Scientist: What kind of surface does this minibinder cover on its target, a bacterial sulfurtransferase?

The target sequence is MNTELHEISPKAAWEMIKNDPRTVLIDVRSSMEYLFVGHPKGAVHVPWIDEPDWDINPHFTTDVRKLMLGGLSCDKEDGCVPVILICRSGKRSREAGEVLVENGLKNIYNIDEGFEGELDDDHHRSTVGGWRFHGLPWEQC

The starting binder is SEKAIVKEILKLGGVSKEEAKKLFDKYKEKYDKEDGDSSPENDRLVAAVLLKYIAKKNPKAEELYKEVIKKGIMIKVVDVLLDELENPGFSL

The two are predicted to dock like this:
Amino acid sequence: MNTELHEISPKAAWEMIKNDPRTVLIDVRSSMEYLFVGHPKGAVHVPWIDEPDWDINPHFTTDVRKLMLGGLSCDKEDGCVPVILICRSGKRSREAGEVLVENGLKNIYNIDEGFEGELDDDHHRSTVGGWRFHGLPWEQC
Amino acid sequence: SEKAIVKEILKLGGVSKEEAKKLFDKYKEKYDKEDGDSSPENDRLVAAVLLKYIAKKNPKAEELYKEVIKKGIMIKVVDVLLDELENPGFSL
């Protein structure tokens, strides 16, 4: 039985989305990051931590369950709808994914590079990693 | 104009320039701490968060804010807000 959070690259995540249209891509960043900075094409926004209070969303697990087969739980990894999480650089989405796994959700993936990626030496993002760096589809407000 | 929108949202939200600057600095600290450093992209992000906060204090301001999003002019509006916060001689 596999109860771990899976780590996945942005490119591998995009391949999963293309190959299995049931796959749910969830952006867990703040509302303003999702809207203003931009987000992966097709991503559903379910914030893990959001402005103005910057507290963990107490409804996060419930909100994710509502996206999955009308809230049905799945305990078989190979039959579950894949849920892929993304944040800025992989840190927040790892925390969020660990909570989902602790609450019994299966087939949970974290995009280890995030949407914007880590800062480079000149303090710029999307130059060494991330969804945008890899040229994957995204939208902005 | 984007300047008129910013002025109206601030007016309707009832947030003084001093209050807006304090909130800007507070939000900036959270984003800069996550990155371990400051960046111009974080400043714009913080200004966007501040504008949302102020707009939510008044239904008409919130309506204007939603029109900014719908029209796709958030970056322009945010840059105006940043200029207003950095120019202490201007009234908001």

Colleague: A mix of helices and loops. The target's helices present hydrophobic Met32 and Phe36 and charged Glu33 and Arg92, while its loops supply Ile49, Pro52, Trp54, Arg88 and Arg125. All structures and binding outcomes here are predictions, with no experiment behind them.

Scientist: Each step alters the running best, initially the starting binder. What does Val78Arg do in helix 5?

Colleague: It makes a poorer predicted binder. Valine rests against target Phe36, and with arginine no reliable complex emerges. A long, charged side chain probably fits badly there.

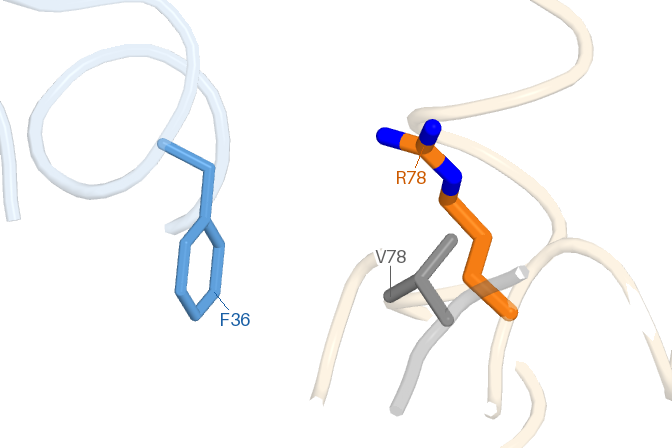
Binder swap Val78Arg is shown with target Phe36, with the old side chain gray, the new one orange and the target blue. The close-ups each come from a single predicted structure, whose polar contacts are dashed; the text follows the consensus of the predictions, so the two can differ.

Scientist: And Val49Tyr, in helix 3?

Colleague: That is a poorer predicted binder too. Valine fits against target Met32 and Glu51, whereas the tyrosine variant cannot be placed with confidence. The ring may be too large for the space.

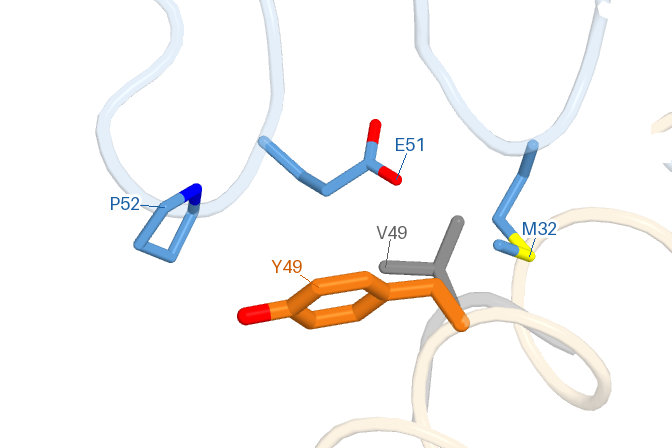
Val49Tyr is shown with target Met32, Glu51 and Pro52.

Scientist: What about Glu41Arg, in the same helix?

Colleague: The result is a poorer predicted binder, with no dependable placement. Glutamate only grazes target His123 and His124, so direct contacts explain little. Nearby target arginines might repel the new positive charge.

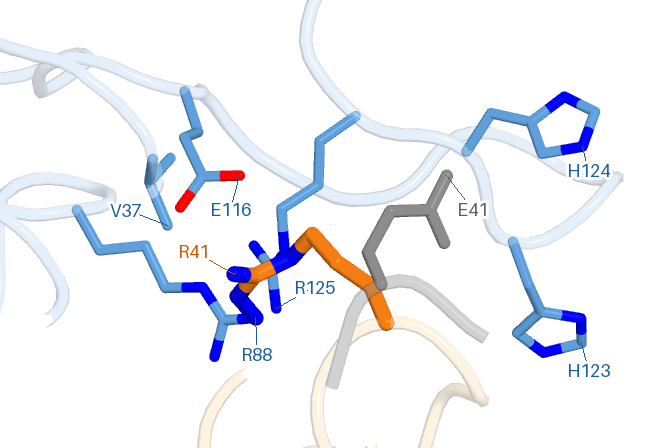
Glu41Arg is shown with target Arg88, His123, His124 and Arg125.

Scientist: How does Met74Phe fare in helix 5?

Colleague: Predicted binding is about the same. Phenylalanine keeps methionine's contact with target Phe36 and also reaches Met32. Either hydrophobic side chain seems adequate, and methionine stays.

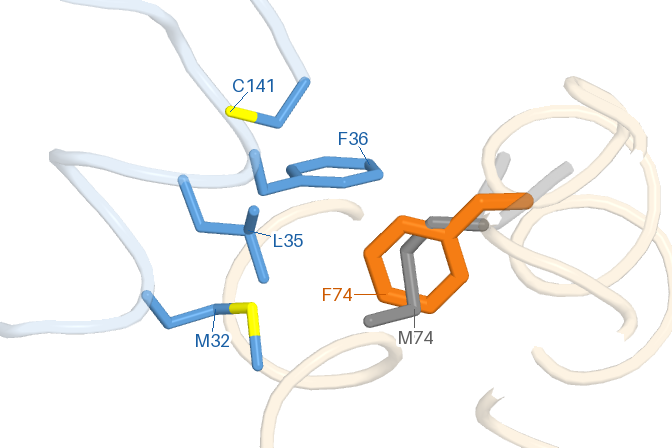
Met74Phe is shown with target Met32 and Phe36.

Scientist: And Ile69Leu, in helix 4?

Colleague: It is a comparable predicted binder, so isoleucine remains. Isoleucine touches target Cys141, while leucine finds no lasting partner, and binder Glu34 ends up near the like charge of target Glu33. That cysteine contact appears dispensable.

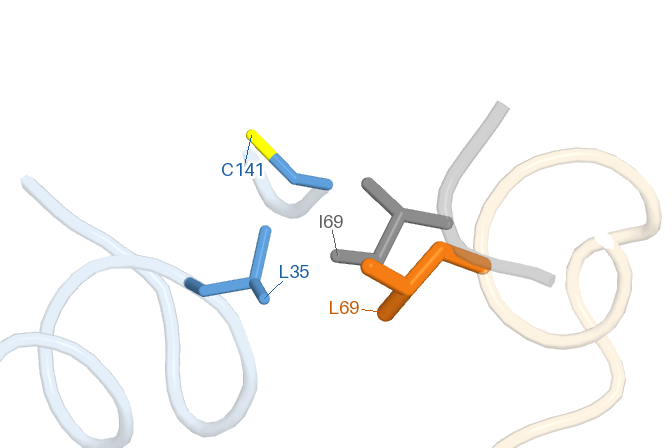
Ile69Leu is shown with target Leu35 and Cys141.

Scientist: What happens with Asp35Arg, in helix 2?

Colleague: It gives a poorer predicted binder. Aspartate forms salt bridges with target Arg88 and Arg125, and with arginine the binding arrangement becomes uncertain. The swap probably turns attraction into repulsion.

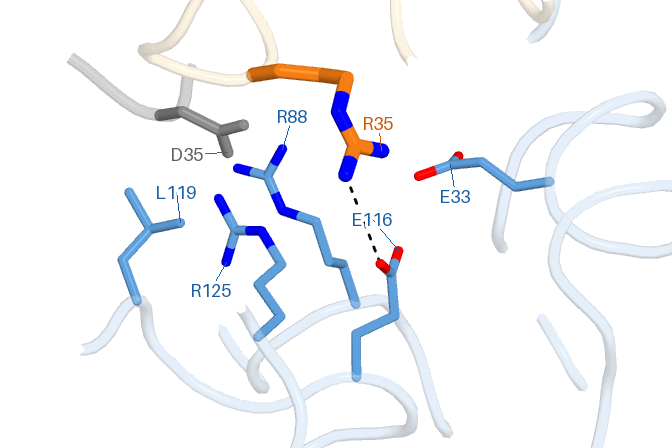
Asp35Arg is shown with target Arg88 and Arg125.

Scientist: How about Leu45Met, in helix 3?

Colleague: This variant is a poorer predicted binder. Leucine lies against target Met32 and Glu33, but methionine yields no trustworthy complex. Both are hydrophobic, so leucine's branched, less flexible shape may matter.

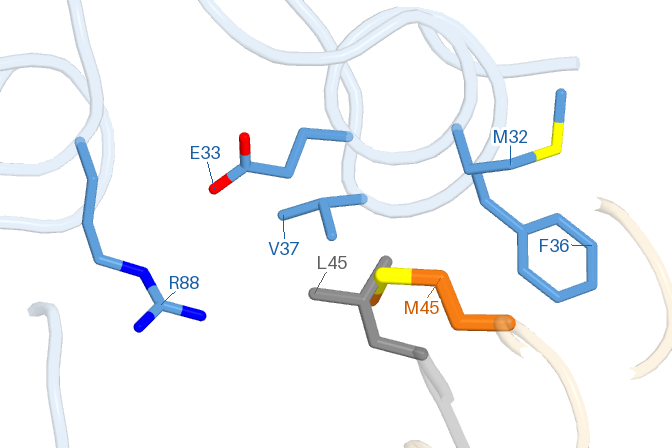
Leu45Met is shown with target Met32, Glu33 and Val37.

Scientist: Back in helix 4, what does Ile69His do?

Colleague: It produces a poorer predicted binder, with no clear position on the target. A polar ring may be ill suited to the spot where isoleucine meets target Cys141.

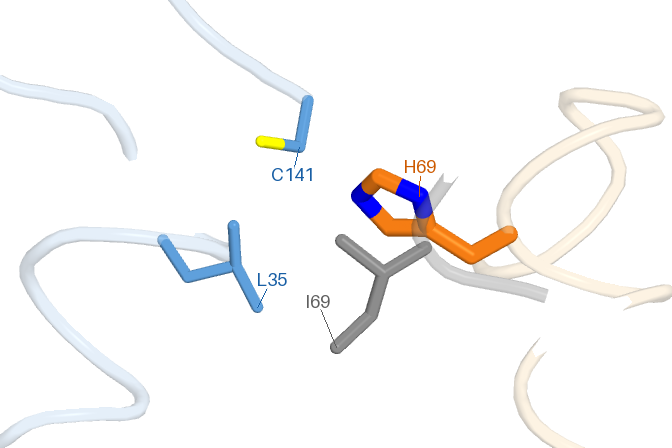
Ile69His is shown with target Leu35 and Cys141.

Scientist: And Ile69Met?

Colleague: Again a poorer predicted binder, without a convincing complex. Leucine gives up target Cys141 harmlessly, so that contact is an unlikely explanation. Together, these swaps suggest a preference for branched aliphatic side chains. The starting binder is still the running best.

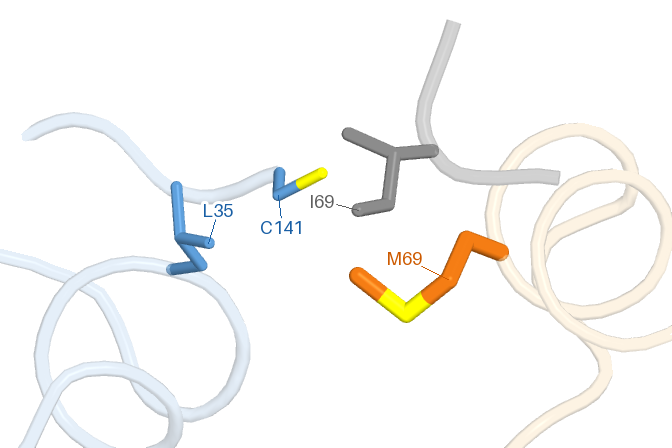
Ile69Met is shown with target Leu35 and Cys141.

Scientist: What does Glu34Leu do in helix 2?

Colleague: It is a far better predicted binder and becomes the running best. Glutamate forms a salt bridge with target Arg92, whereas leucine nestles against Ile49, Trp54 and Arg92. Covering that largely nonpolar patch is probably worth more than the charge pair.

Binder Asp35 takes over the bridge to target Arg92, releasing Arg125. Binder Tyr27 now meets target Pro52, and binder Tyr31 hydrogen-bonds to target Glu33, although binder Val78 leaves target Phe36.

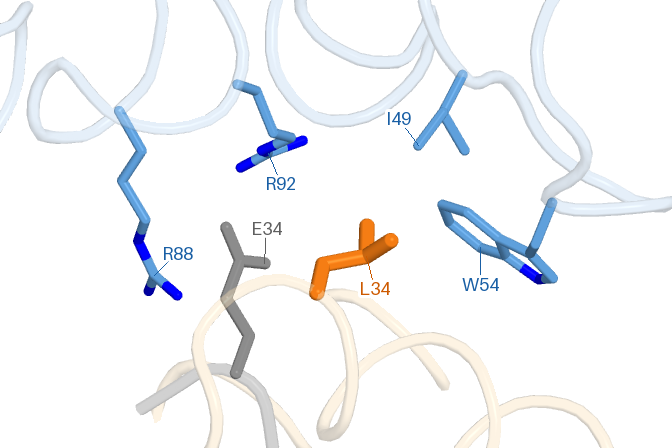
Glu34Leu is shown with target Ile49, Trp54 and Arg92.

Scientist: With Leu34 carried forward, how does Tyr27Met fare in that helix?

Colleague: It makes a far poorer predicted binder. Tyrosine leans on target Pro52, while methionine makes no consistent contact. Binder Tyr53 also loses that proline, binder Asp37 loses its bridge to target Arg125, and binder Asp35 switches from target Arg92 back to Arg125. Aromatic rings stack well on proline, and this one may position the surrounding interface.

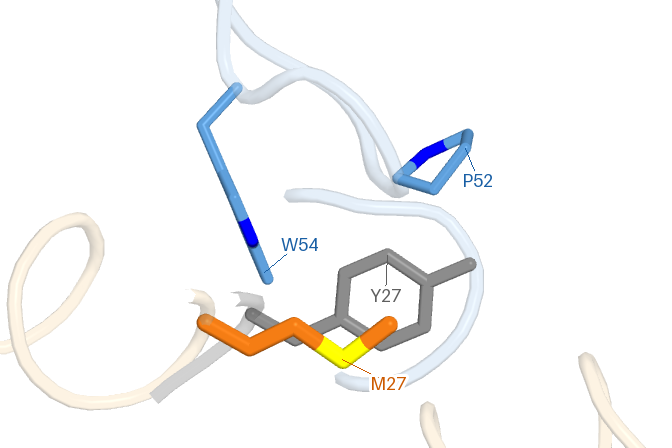
Tyr27Met is shown with target Pro52 and Trp54.

Scientist: And Glu63Lys, in helix 4?

Colleague: Predicted binding is essentially unchanged. Neither residue holds a contact with the target, which probably explains why reversing the charge is tolerated. Glutamate stays.

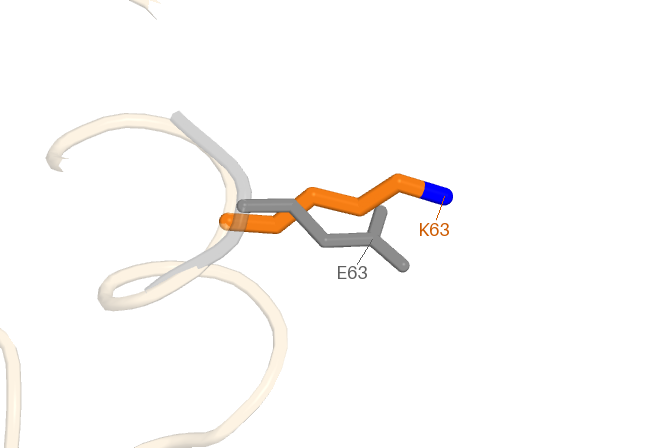
Glu63Lys is shown with no target residue near enough to draw.

Scientist: What about Lys30Val, in helix 2?

Colleague: That is a far poorer predicted binder. Both side chains touch target Trp54, but with valine, binder Leu34 loses that tryptophan and binder Tyr27 loses target Pro52. Binder Tyr31 shifts its hydrogen bond from target Glu33 to Ser30, and binder Asp35 approaches that glutamate's like charge. Lysine's long chain may set the spacing, and valine also suits helices less well.

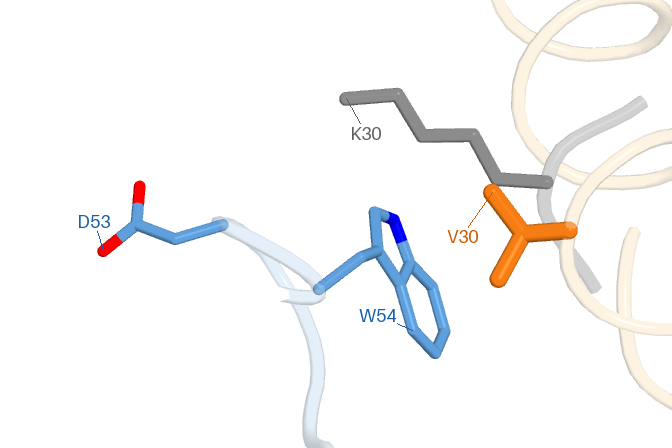
Lys30Val is shown with target Asp53 and Trp54.

Scientist: How does Ile75His turn out in helix 5?

Colleague: It gives a better predicted binder and joins Leu34 in the running best. Histidine keeps isoleucine's packing against target Phe36 and adds hydrogen bonds to that residue's backbone and to target Gln140. Binder Met74 also gains target Met32, and binder Val78 regains target Phe36. A ring that both packs and hydrogen-bonds seems to suit this partly polar spot.

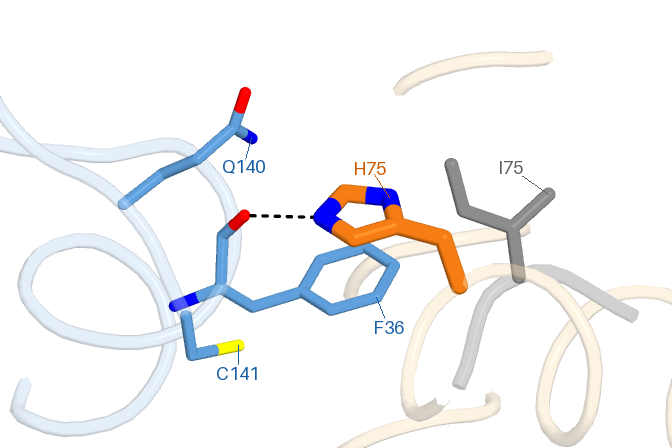
Ile75His is shown with target Phe36, Gln140 and Cys141.

Scientist: And Arg44Gln, in helix 3?

Colleague: The swap makes a poorer predicted binder. Both residues lie against target Phe36, so the cause may be indirect. Binder Tyr27 loses target Pro52, binder Val49 loses target Trp54, and binder Tyr31 trades its hydrogen bond to target Glu33 for bonds to Ser30 and Glu51.

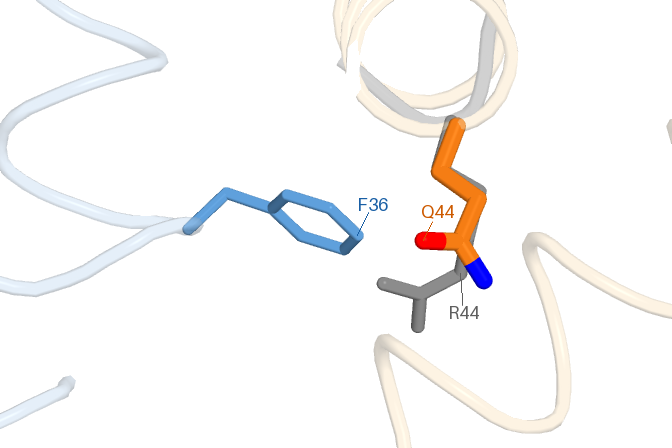
Arg44Gln is shown with target Phe36.

Scientist: What does the neighboring swap, Leu45Ile, do?

Colleague: It is a similar predicted binder, and leucine stays. Isoleucine keeps target Glu33 while exchanging Met32 for Val37. Given the methionine step, this position appears to prefer a branched hydrophobic residue.

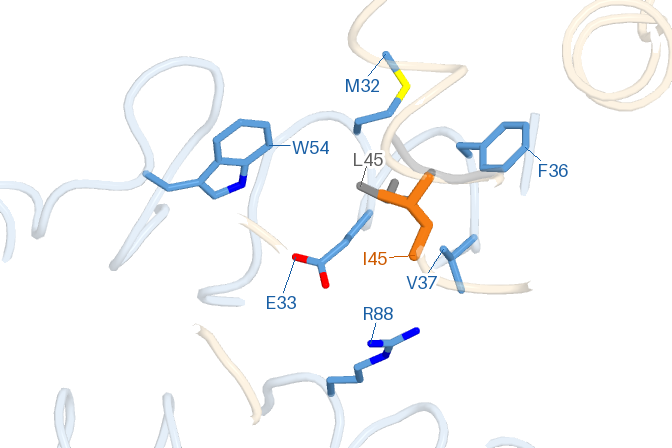
Leu45Ile is shown with target Met32, Glu33 and Val37.

Scientist: Further along helix 3, what about Tyr53Gln?

Colleague: This is a better predicted binder, so glutamine enters the running best. Both side chains touch target Pro52, and the contacts do not explain the gain.

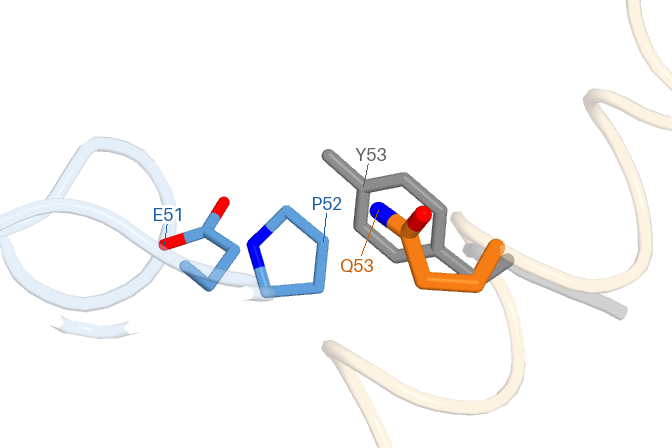
Tyr53Gln is shown with target Glu51 and Pro52.

Scientist: How does Leu34Phe fare in helix 2?

Colleague: It yields a far poorer predicted binder. Leucine at this stage contacts target Ile49 and Trp54, and phenylalanine reaches Arg92 as well. However, binder Lys30 leaves target Trp54 for a salt bridge with Asp53, and binder Tyr31 loses its hold on target Glu33. The larger ring probably displaces its neighbors.

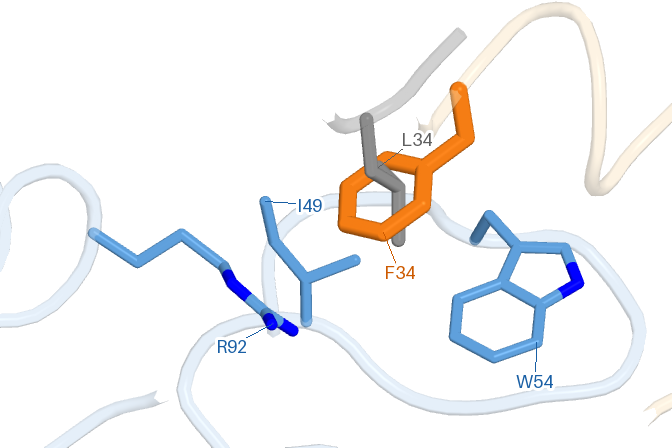
Leu34Phe is shown with target Ile49, Trp54 and Arg92.

Scientist: And Asp35Glu, beside it?

Colleague: That step gives a poorer predicted binder. Glutamate preserves the bridges to target Arg88 and Arg92 and presses against Arg88, but it also comes near target Glu33. Its extra length probably introduces repulsion.

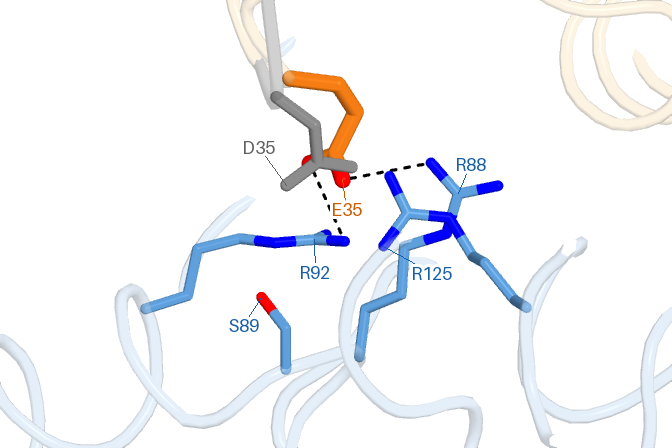
Asp35Glu is shown with target Arg88 and Arg92.

Scientist: Which design ranks highest overall?

Colleague: The one carrying Glu34Leu, Ile75His and Tyr53Gln. It is a far better predicted binder than the start, with a confidently modelled interface.

Its sequence is SEKAIVKEILKLGGVSKEEAKKLFDKYKEKYDKLDGDSSPENDRLVAAVLLKQIAKKNPKAEELYKEVIKKGIMHKVVDVLLDELENPGFSL

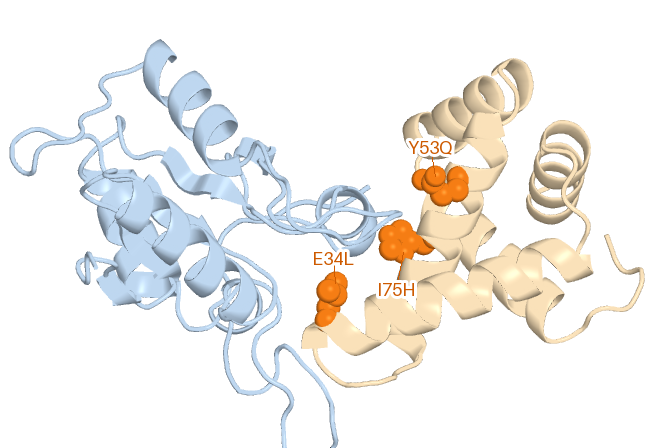
The final complex is shown with the target pale blue, the binder pale orange and side chains that differ from the start as orange spheres.

Scientist: So what does this target want from a binder?

Colleague: Around target Ile49, Pro52 and Trp54, the predictions favor closely fitted packing from binder helix 2: an aromatic ring at 27, a long side chain at 30 and leucine at 34, with Tyr31 hydrogen-bonding to target Glu33. Facing the target's arginines, they favor short acidic Asp35, with binder Asp37 making a further bridge.

Over target Met32 and Phe36, the favored binder has Arg44, a branched hydrophobic residue at 45, compact Val49, methionine or phenylalanine at 74, Val78, and His75 for both packing and hydrogen bonds. Isoleucine or leucine suits binder position 69, and glutamine ranks above tyrosine at 53.

The predictions argue against arginine at binder positions 35, 41 and 78, large rings at 34 and 49, methionine at 27, 45 and 69, and histidine at 69. Even swaps that keep their own contacts, such as Lys30Val and Arg44Gln, can weaken predicted binding, so judge each side chain by what happens to its neighbors too.